# Nanobody variants against an HTH HARE-type domain-containing protein

The target is an HTH HARE-type domain-containing protein from Pseudomonadota.

Target sequence: MLVKGQYMTWNRQKSDLEAMMVKVLKKKKKALSLGEVVSAIQKMEPAAFSGKTPTNSLYSIVYRREKRRVENGKQPLFSIEKERNAALYSLNPKCKEIP

Starting nanobody, numbered sequentially along the chain: EVQLVESGGGLVQAGGSLRLSCAASGFSVDRARMDWYRQAPGKQRVVVASINMFGRPTYSNSVKGRFTISRDNAKNTVYLQMNSLKPEDTAVYYCAAEALVFSADHMQSYWGQGTQVTVSS

This is the structural model for those sequences.
Amino acid sequence: MLVKGQYMTWNRQKSDLEAMMVKVLKKKKKALSLGEVVSAIQKMEPAAFSGKTPTNSLYSIVYRREKRRVENGKQPLFSIEKERNAALYSLNPKCKEIP
Amino acid sequence: EVQLVESGGGLVQAGGSLRLSCAASGFSVDRARMDWYRQAPGKQRVVVASINMFGRPTYSNSVKGRFTISRDNAKNTVYLQMNSLKPEDTAVYYCAAEALVFSADHMQSYWGQGTQVTVSS
């Protein structure tokens, strides 16, 4: 049940991959490669990815939404840091809107 | 082959402006965090402006309000507009990238060769 006065609601649809990524990163409480995020999402929802390149699919969805957030003056949800040659993803501590 | 090529440096009077360009090849600038660093003689190289993969800029306190980082994805180029230049802005300016070149799991660092900016009093 949604509380009256909330202007944004979470999308509860089966394929909200960004929300699943947030949940994964909250549980792990550390930075993960995108492949590790995909694996964790697939354990929660085996049918979450339909294509042959789930890492690329997840990145594209996240990139598009993050770019829109920045264009609207908001903080991104995620941070990307290099560790050796790995790109590691974590929740952005400057973002106050992480559910 | 990845390359970062800076241009636009030179000699300018205090209070003047310069625009630096960094043309990137071998990766897309919107798949990288792009930075401008500077190194004054005898000093450590320090970041002065950054634009993340998603387009959000950040600035050091010393240049905030005077410098603007931007990018043009169609030209695959990052810019640093430098206004109200001061003698203390004199340095070699470097373009740098942390880029997702081959996959979103793999990040590599690249540096340009630098361009000299000299601000005379």

Every structure and binding effect described here is computed rather than measured.

## 1. A104->P/Q108->E

Problem: In the binder's CDR3, A104 rests on target Y59 and hydrogen-bonds through its backbone to Y89; binder Q108 grazes target K82. Does A104->P/Q108->E make the binder stick better?

Solution: Yes, predicted binding improves, and this candidate becomes the baseline. P104 keeps those contacts and adds target L34, T55 and N56, while E108 brushes K82 and N85. Proline may fill space and stiffen the loop, though neither mutation is tested alone.

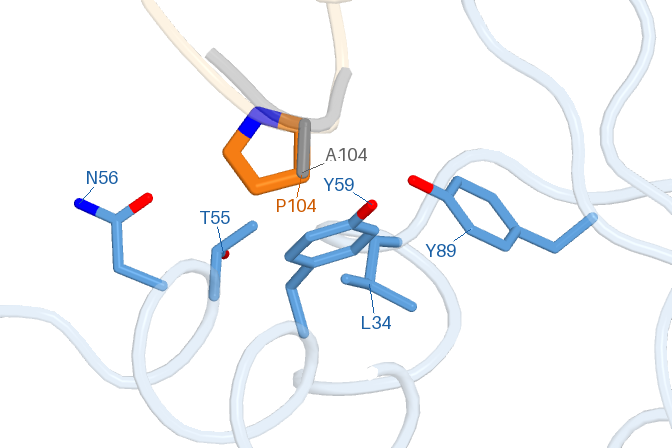
A104->P, with the old side chain gray, the new one orange, and target L34, T55, N56, Y59 and Y89 blue. The close-ups each come from a single predicted structure, whose polar contacts are dashed; the text follows the consensus of the predictions, so the two can differ.

## 2. P104->K/S109->R

Problem: Binder P104 nestles among target L34, T55, N56 and Y59, and binder S109 skims target K82. Does P104->K/S109->R sacrifice binding strength?

Solution: Yes, predicted strength falls sharply, and the baseline stays. No reliable bound structure emerges. A long, charged lysine may fit poorly in proline's place, and arginine may repel target K82.

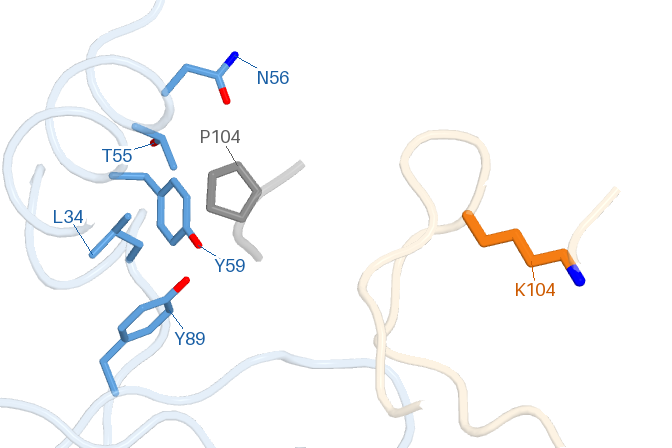
P104->K overlaid on the earlier pose, with target L34, T55, N56, Y59 and Y89.

## 3. R56->D/E98->P

Problem: Binder R56, in CDR2, lies against target V70 and P76 and hydrogen-bonds to the K74 backbone. E98, in CDR3, grazes target K82. Does R56->D/E98->P raise binding?

Solution: It doesn't; predicted binding drops steeply, and the candidate is discarded. Its placement is uncertain. Aspartate may suit the nonpolar patch poorly, or proline may distort the base of CDR3.

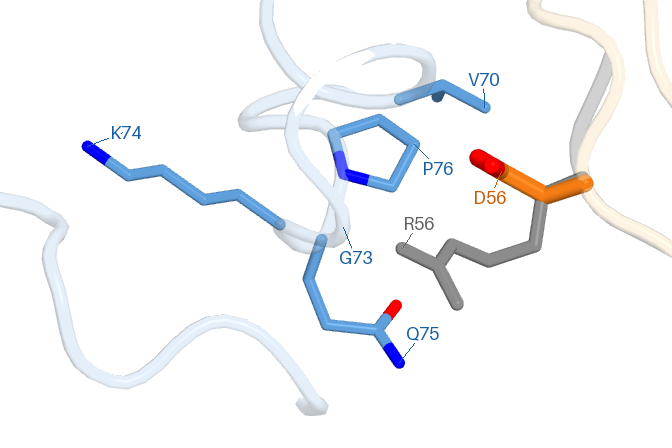
R56->D overlaid on the earlier pose, with target V70, K74 and P76.

## 4. D30->Y/L100->F

Problem: Binder D30, in CDR1, hydrogen-bonds to target Y63, and L100, in CDR3, leans on target Y59. Does D30->Y/L100->F leave binding better or worse than the baseline?

Solution: Far worse in the prediction, so neither mutation is kept. Either larger ring could crowd the interface, but there is no dependable structure to confirm this.

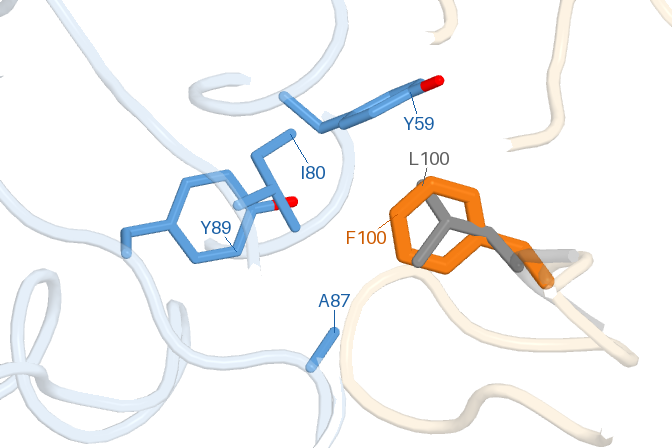
L100->F with target Y59, I80, A87 and Y89.

## 5. F102->G

Problem: Binder F102, in CDR3, makes no lasting target contact. Suppose you are deciding whether to order F102->G. Does it bind better or worse than the baseline?

Solution: Worse; computed binding drops greatly, with no trustworthy bound arrangement, and the baseline stands. The contacts do not explain this result.

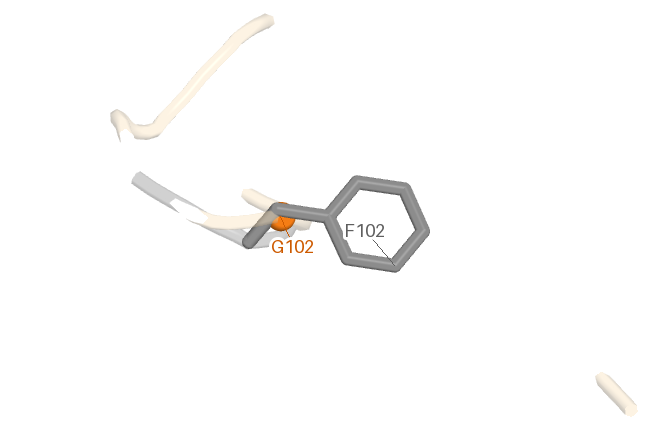
F102->G overlaid on the earlier pose, with no target residue close enough to draw.

## 6. R56->A/H106->R

Problem: Binder R56 meets target V70, P76 and the K74 backbone, while H106, in CDR3, brushes target N85 and A87. Should we expect R56->A/H106->R to improve the binder?

Solution: No, expect no meaningful change; the baseline is retained. A56 still touches target V70 and P76, R106 makes the same light contacts, and binder E98 gains a salt bridge to target K82. The hydrogen bond from R56 appears dispensable.

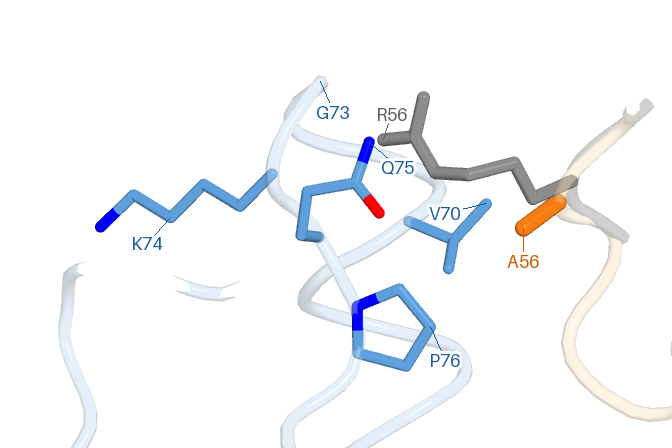
R56->A with target V70, K74 and P76.

## 7. R31->K/D105->K

Problem: Binder R31, in CDR1, grazes target Y59. D105, in CDR3, hydrogen-bonds to the backbone of target L34 and G35 and pairs backbone to backbone with A87. Does R31->K/D105->K make the binder stick better?

Solution: No, predicted binding is much worse, and the candidate is dropped. It finds no convincing position on the target. Lysine cannot accept hydrogen bonds from backbone amides as aspartate does, a plausible cause, although R31->K may contribute.

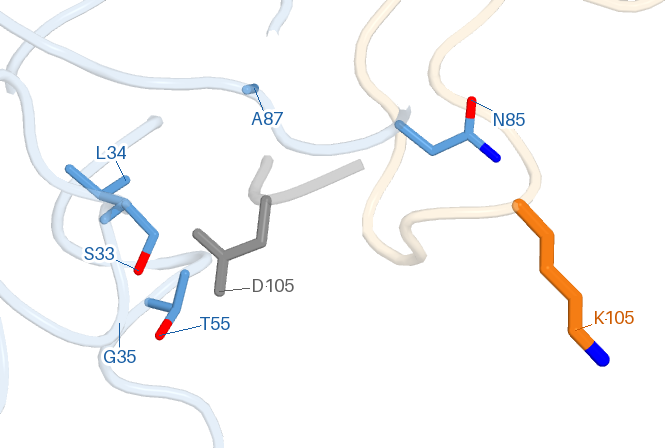
D105->K overlaid on the earlier pose, with target L34, G35 and A87.

## 8. R56->H/D105->I

Problem: Binder R56 contacts target V70, K74 and P76, while binder D105 holds the target backbone at L34, G35 and A87. Does R56->H/D105->I sacrifice binding strength?

Solution: Yes, much predicted strength is lost, so the baseline stays. H56 still meets target V70 and P76, but I105 keeps only the backbone bond to A87. Binder P104 also loses target L34, T55 and N56, suggesting that aspartate helps seat the loop, though its effect is not isolated.

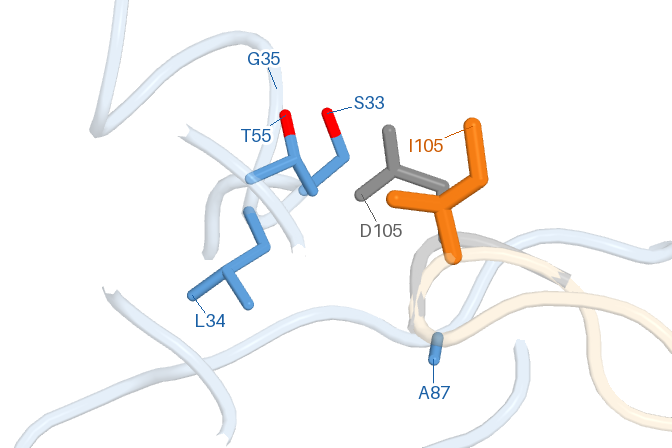
D105->I with target L34, G35, T55 and A87.

## 9. F54->W/M107->F

Problem: Binder F54, in CDR2, sits among target Y63, E66, P76 and I80. M107, in CDR3, lies on target K82 and A87, with a backbone bond to N85. Does F54->W/M107->F raise binding?

Solution: It doesn't; it lowers predicted binding and is set aside. Both positions keep their partners, and F107 adds target I80. Binder E98 gains a salt bridge to target K82, while binder R33 loses one to target E81. The bulkier rings may shift the binder.

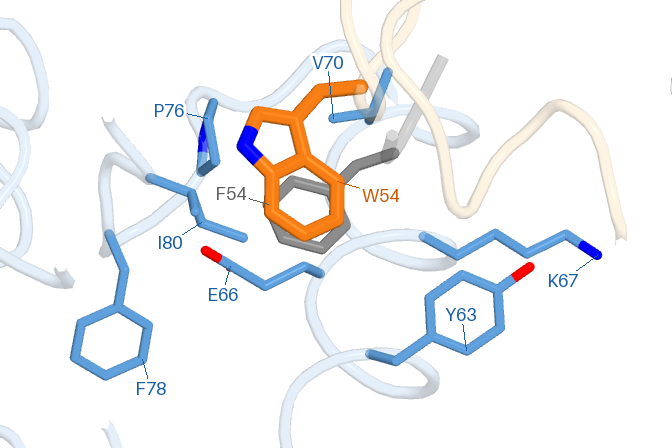
F54->W with target Y63, E66, P76 and I80.

## 10. M107->V/E108->L

Problem: Binder M107 contacts target K82, A87 and the N85 backbone; binder E108 skims K82 and N85. Does M107->V/E108->L leave binding better or worse than the baseline?

Solution: Much worse, as computed, and neither mutation carries forward. The bound geometry is unresolved. Short, branched valine may lack methionine's reach, and leucine removes a charge near target K82.

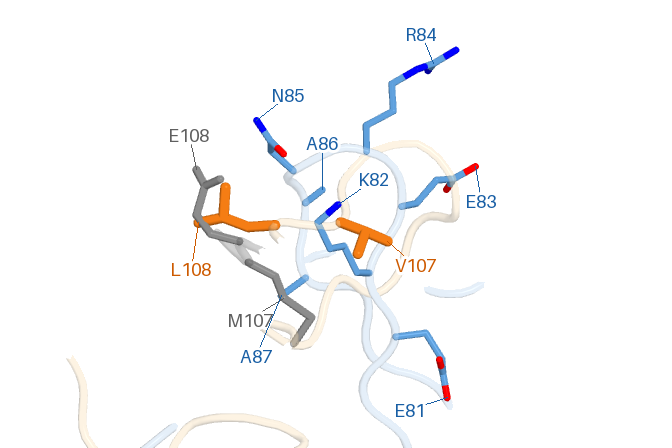
M107->V/E108->L overlaid on the earlier pose, with target K82, N85 and A87.

## 11. M107->Y

Problem: Binder M107 rests its flexible side chain on target K82 and A87. If you ordered M107->Y alone, would it bind better or worse than the baseline?

Solution: Worse by a wide predicted margin, so methionine stays. No credible complex is modelled. A rigid ring with a polar tip probably fits this site poorly.

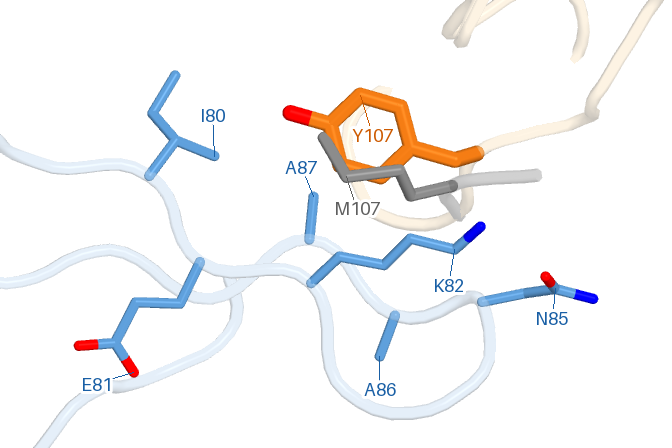
M107->Y with target I80, K82, N85 and A87.

## 12. G55->W/L100->W

Problem: Binder G55, in CDR2, just reaches target V70, and binder L100 rests against target Y59. Should we expect improvement from G55->W/L100->W?

Solution: No, expect a large decline; the baseline holds. The binder cannot be placed with confidence. Tryptophan may be too bulky at either site, or CDR2 may need glycine's flexibility.

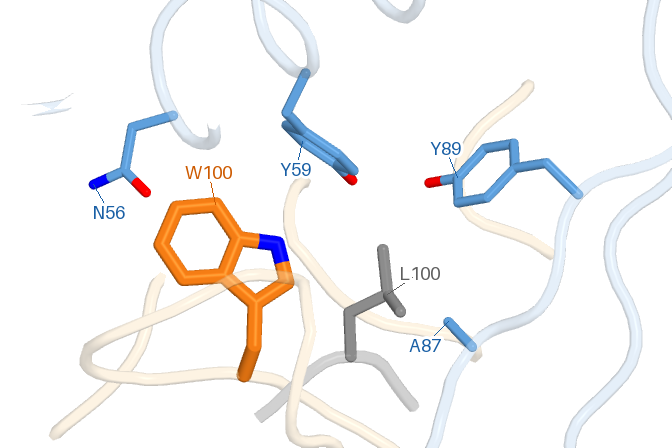
L100->W with target N56, Y59, A87 and Y89.

## 13. M53->F/R56->A

Problem: Binder M53, in CDR2, touches target I80, and binder R56 contacts target V70, K74 and P76. Does M53->F/R56->A make the binder stick better?

Solution: Yes, predicted binding improves, giving a new baseline. F53 meets target I80, and A56 keeps only V70. Binder R71 replaces binder D30 in hydrogen-bonding to target Y63, and binder M107 gains target E81. Candidate 6 includes R56->A without benefit, which hints that position 53 matters but does not prove it.

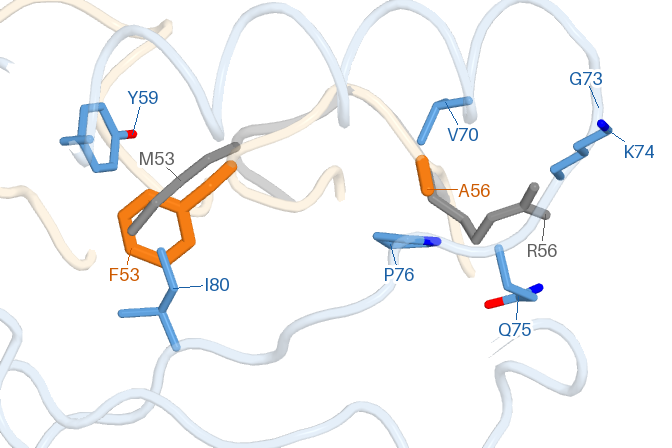
M53->F/R56->A with target Y59, V70, P76 and I80.

## 14. F102->G

Problem: In the new baseline, binder F102 still has no stable target contact. Does F102->G sacrifice binding strength here?

Solution: No, predicted strength is about the same, and the baseline keeps F102. G102 makes no lasting contact either, and binder S109 loses a hydrogen bond to target K82. The contrast with candidate 5 suggests that the surrounding sequence matters, though the contacts do not show how.

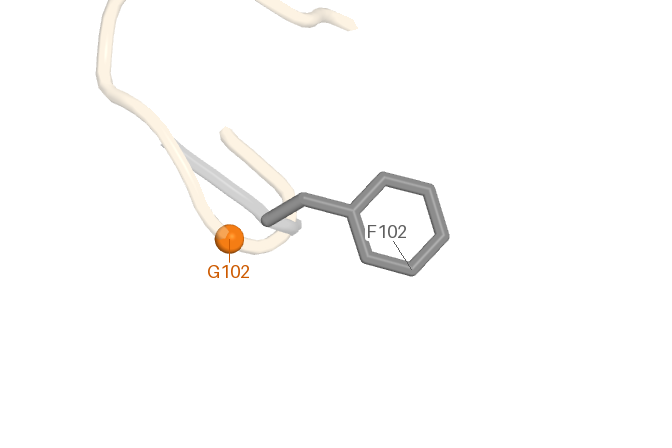
F102->G, with no target residue close enough to draw.

## 15. F53->V

Problem: Binder F53 lies against target I80. Does F53->V raise binding?

Solution: It does in the prediction, and this candidate becomes the baseline. V53 touches target Y63 as well as I80. Binder E98 now meets target K82, and binder M107 trades target E81 for I80, while the hydrogen bonds from binder R71 and S109 disappear. Compact valine may let the nonpolar surfaces settle together more closely.

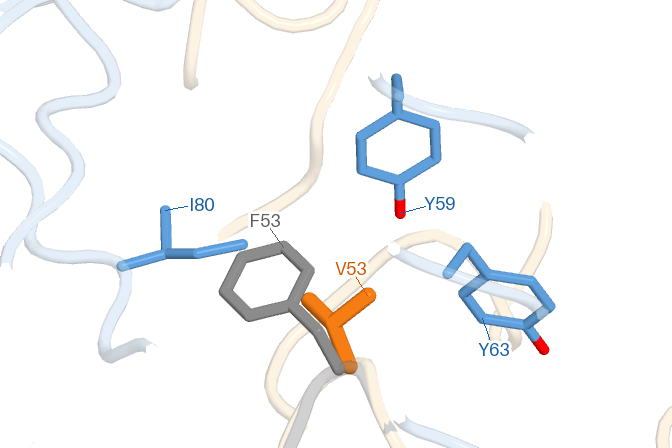
F53->V with target Y59, Y63 and I80.

## 16. D105->T/H106->R

Problem: Binder D105 bonds to the target backbone at L34, G35 and A87. Binder H106 now rests on target N85 and hydrogen-bonds to its backbone. Does D105->T/H106->R leave binding better or worse than the baseline?

Solution: Worse, as predicted by the calculation, so the baseline remains. T105 keeps the A87 bond and touches target T55, which binder P104 loses. R106 only brushes target N85, A86 and A87. Losing the side-chain bonds to the target backbone probably outweighs a regained bond between binder S109 and target K82.

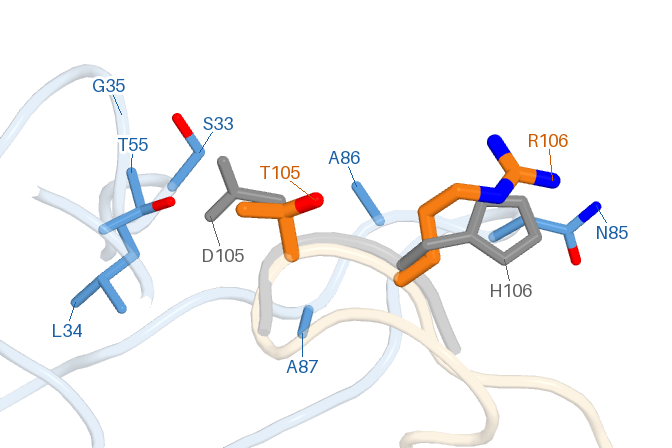
D105->T/H106->R with target L34, G35, T55, N85 and A87.

## What this target wants from a binder

Candidate 15 is the best overall, with far better predicted binding than the start. It carries M53->V/R56->A/A104->P/Q108->E.

Final sequence: EVQLVESGGGLVQAGGSLRLSCAASGFSVDRARMDWYRQAPGKQRVVVASINVFGAPTYSNSVKGRFTISRDNAKNTVYLQMNSLKPEDTAVYYCAAEALVFSPDHMESYWGQGTQVTVSS

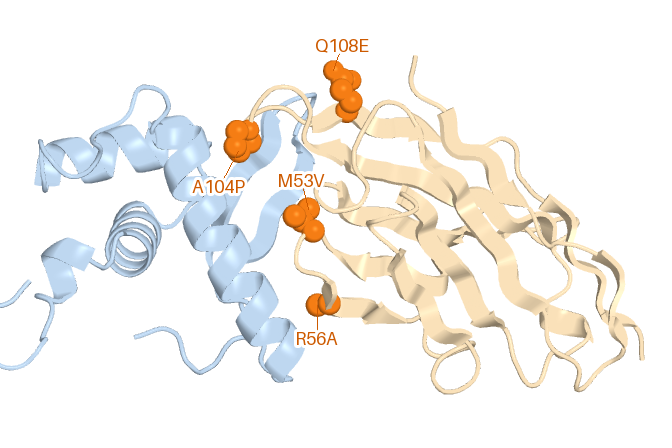
The final complex, with the target pale blue, the binder pale orange and side chains that differ from the start as orange spheres.

The predictions favor a CDR3 that grips the target's backbone. Binder D105 supplies a small acidic side chain for target L34 and G35, and every candidate replacing it fares worse, always alongside another mutation. Proline is favored at binder position 104, against target L34, T55, N56 and Y59, as are leucine at 100, against Y59, and flexible methionine at 107, against I80, K82 and A87. Polar binder residues H106 and E108 hydrogen-bond to target N85, and binder R33 pairs with target E81.

In CDR2, the predictions favor compact, nonpolar V53 against target Y63 and I80, and aromatic F54 among target Y63, E66, P76 and I80. Alanine suffices at binder position 56, beside target V70.

They disfavor tyrosine at binder position 107. Paired mutations also caution against lysine at 104, valine or phenylalanine at 107, aromatics at 30 or 100, tryptophan at 54 or 55, aspartate at 56 and proline at 98. Even a residue without steady contacts, such as binder F102, is worth rechecking whenever the surrounding sequence changes.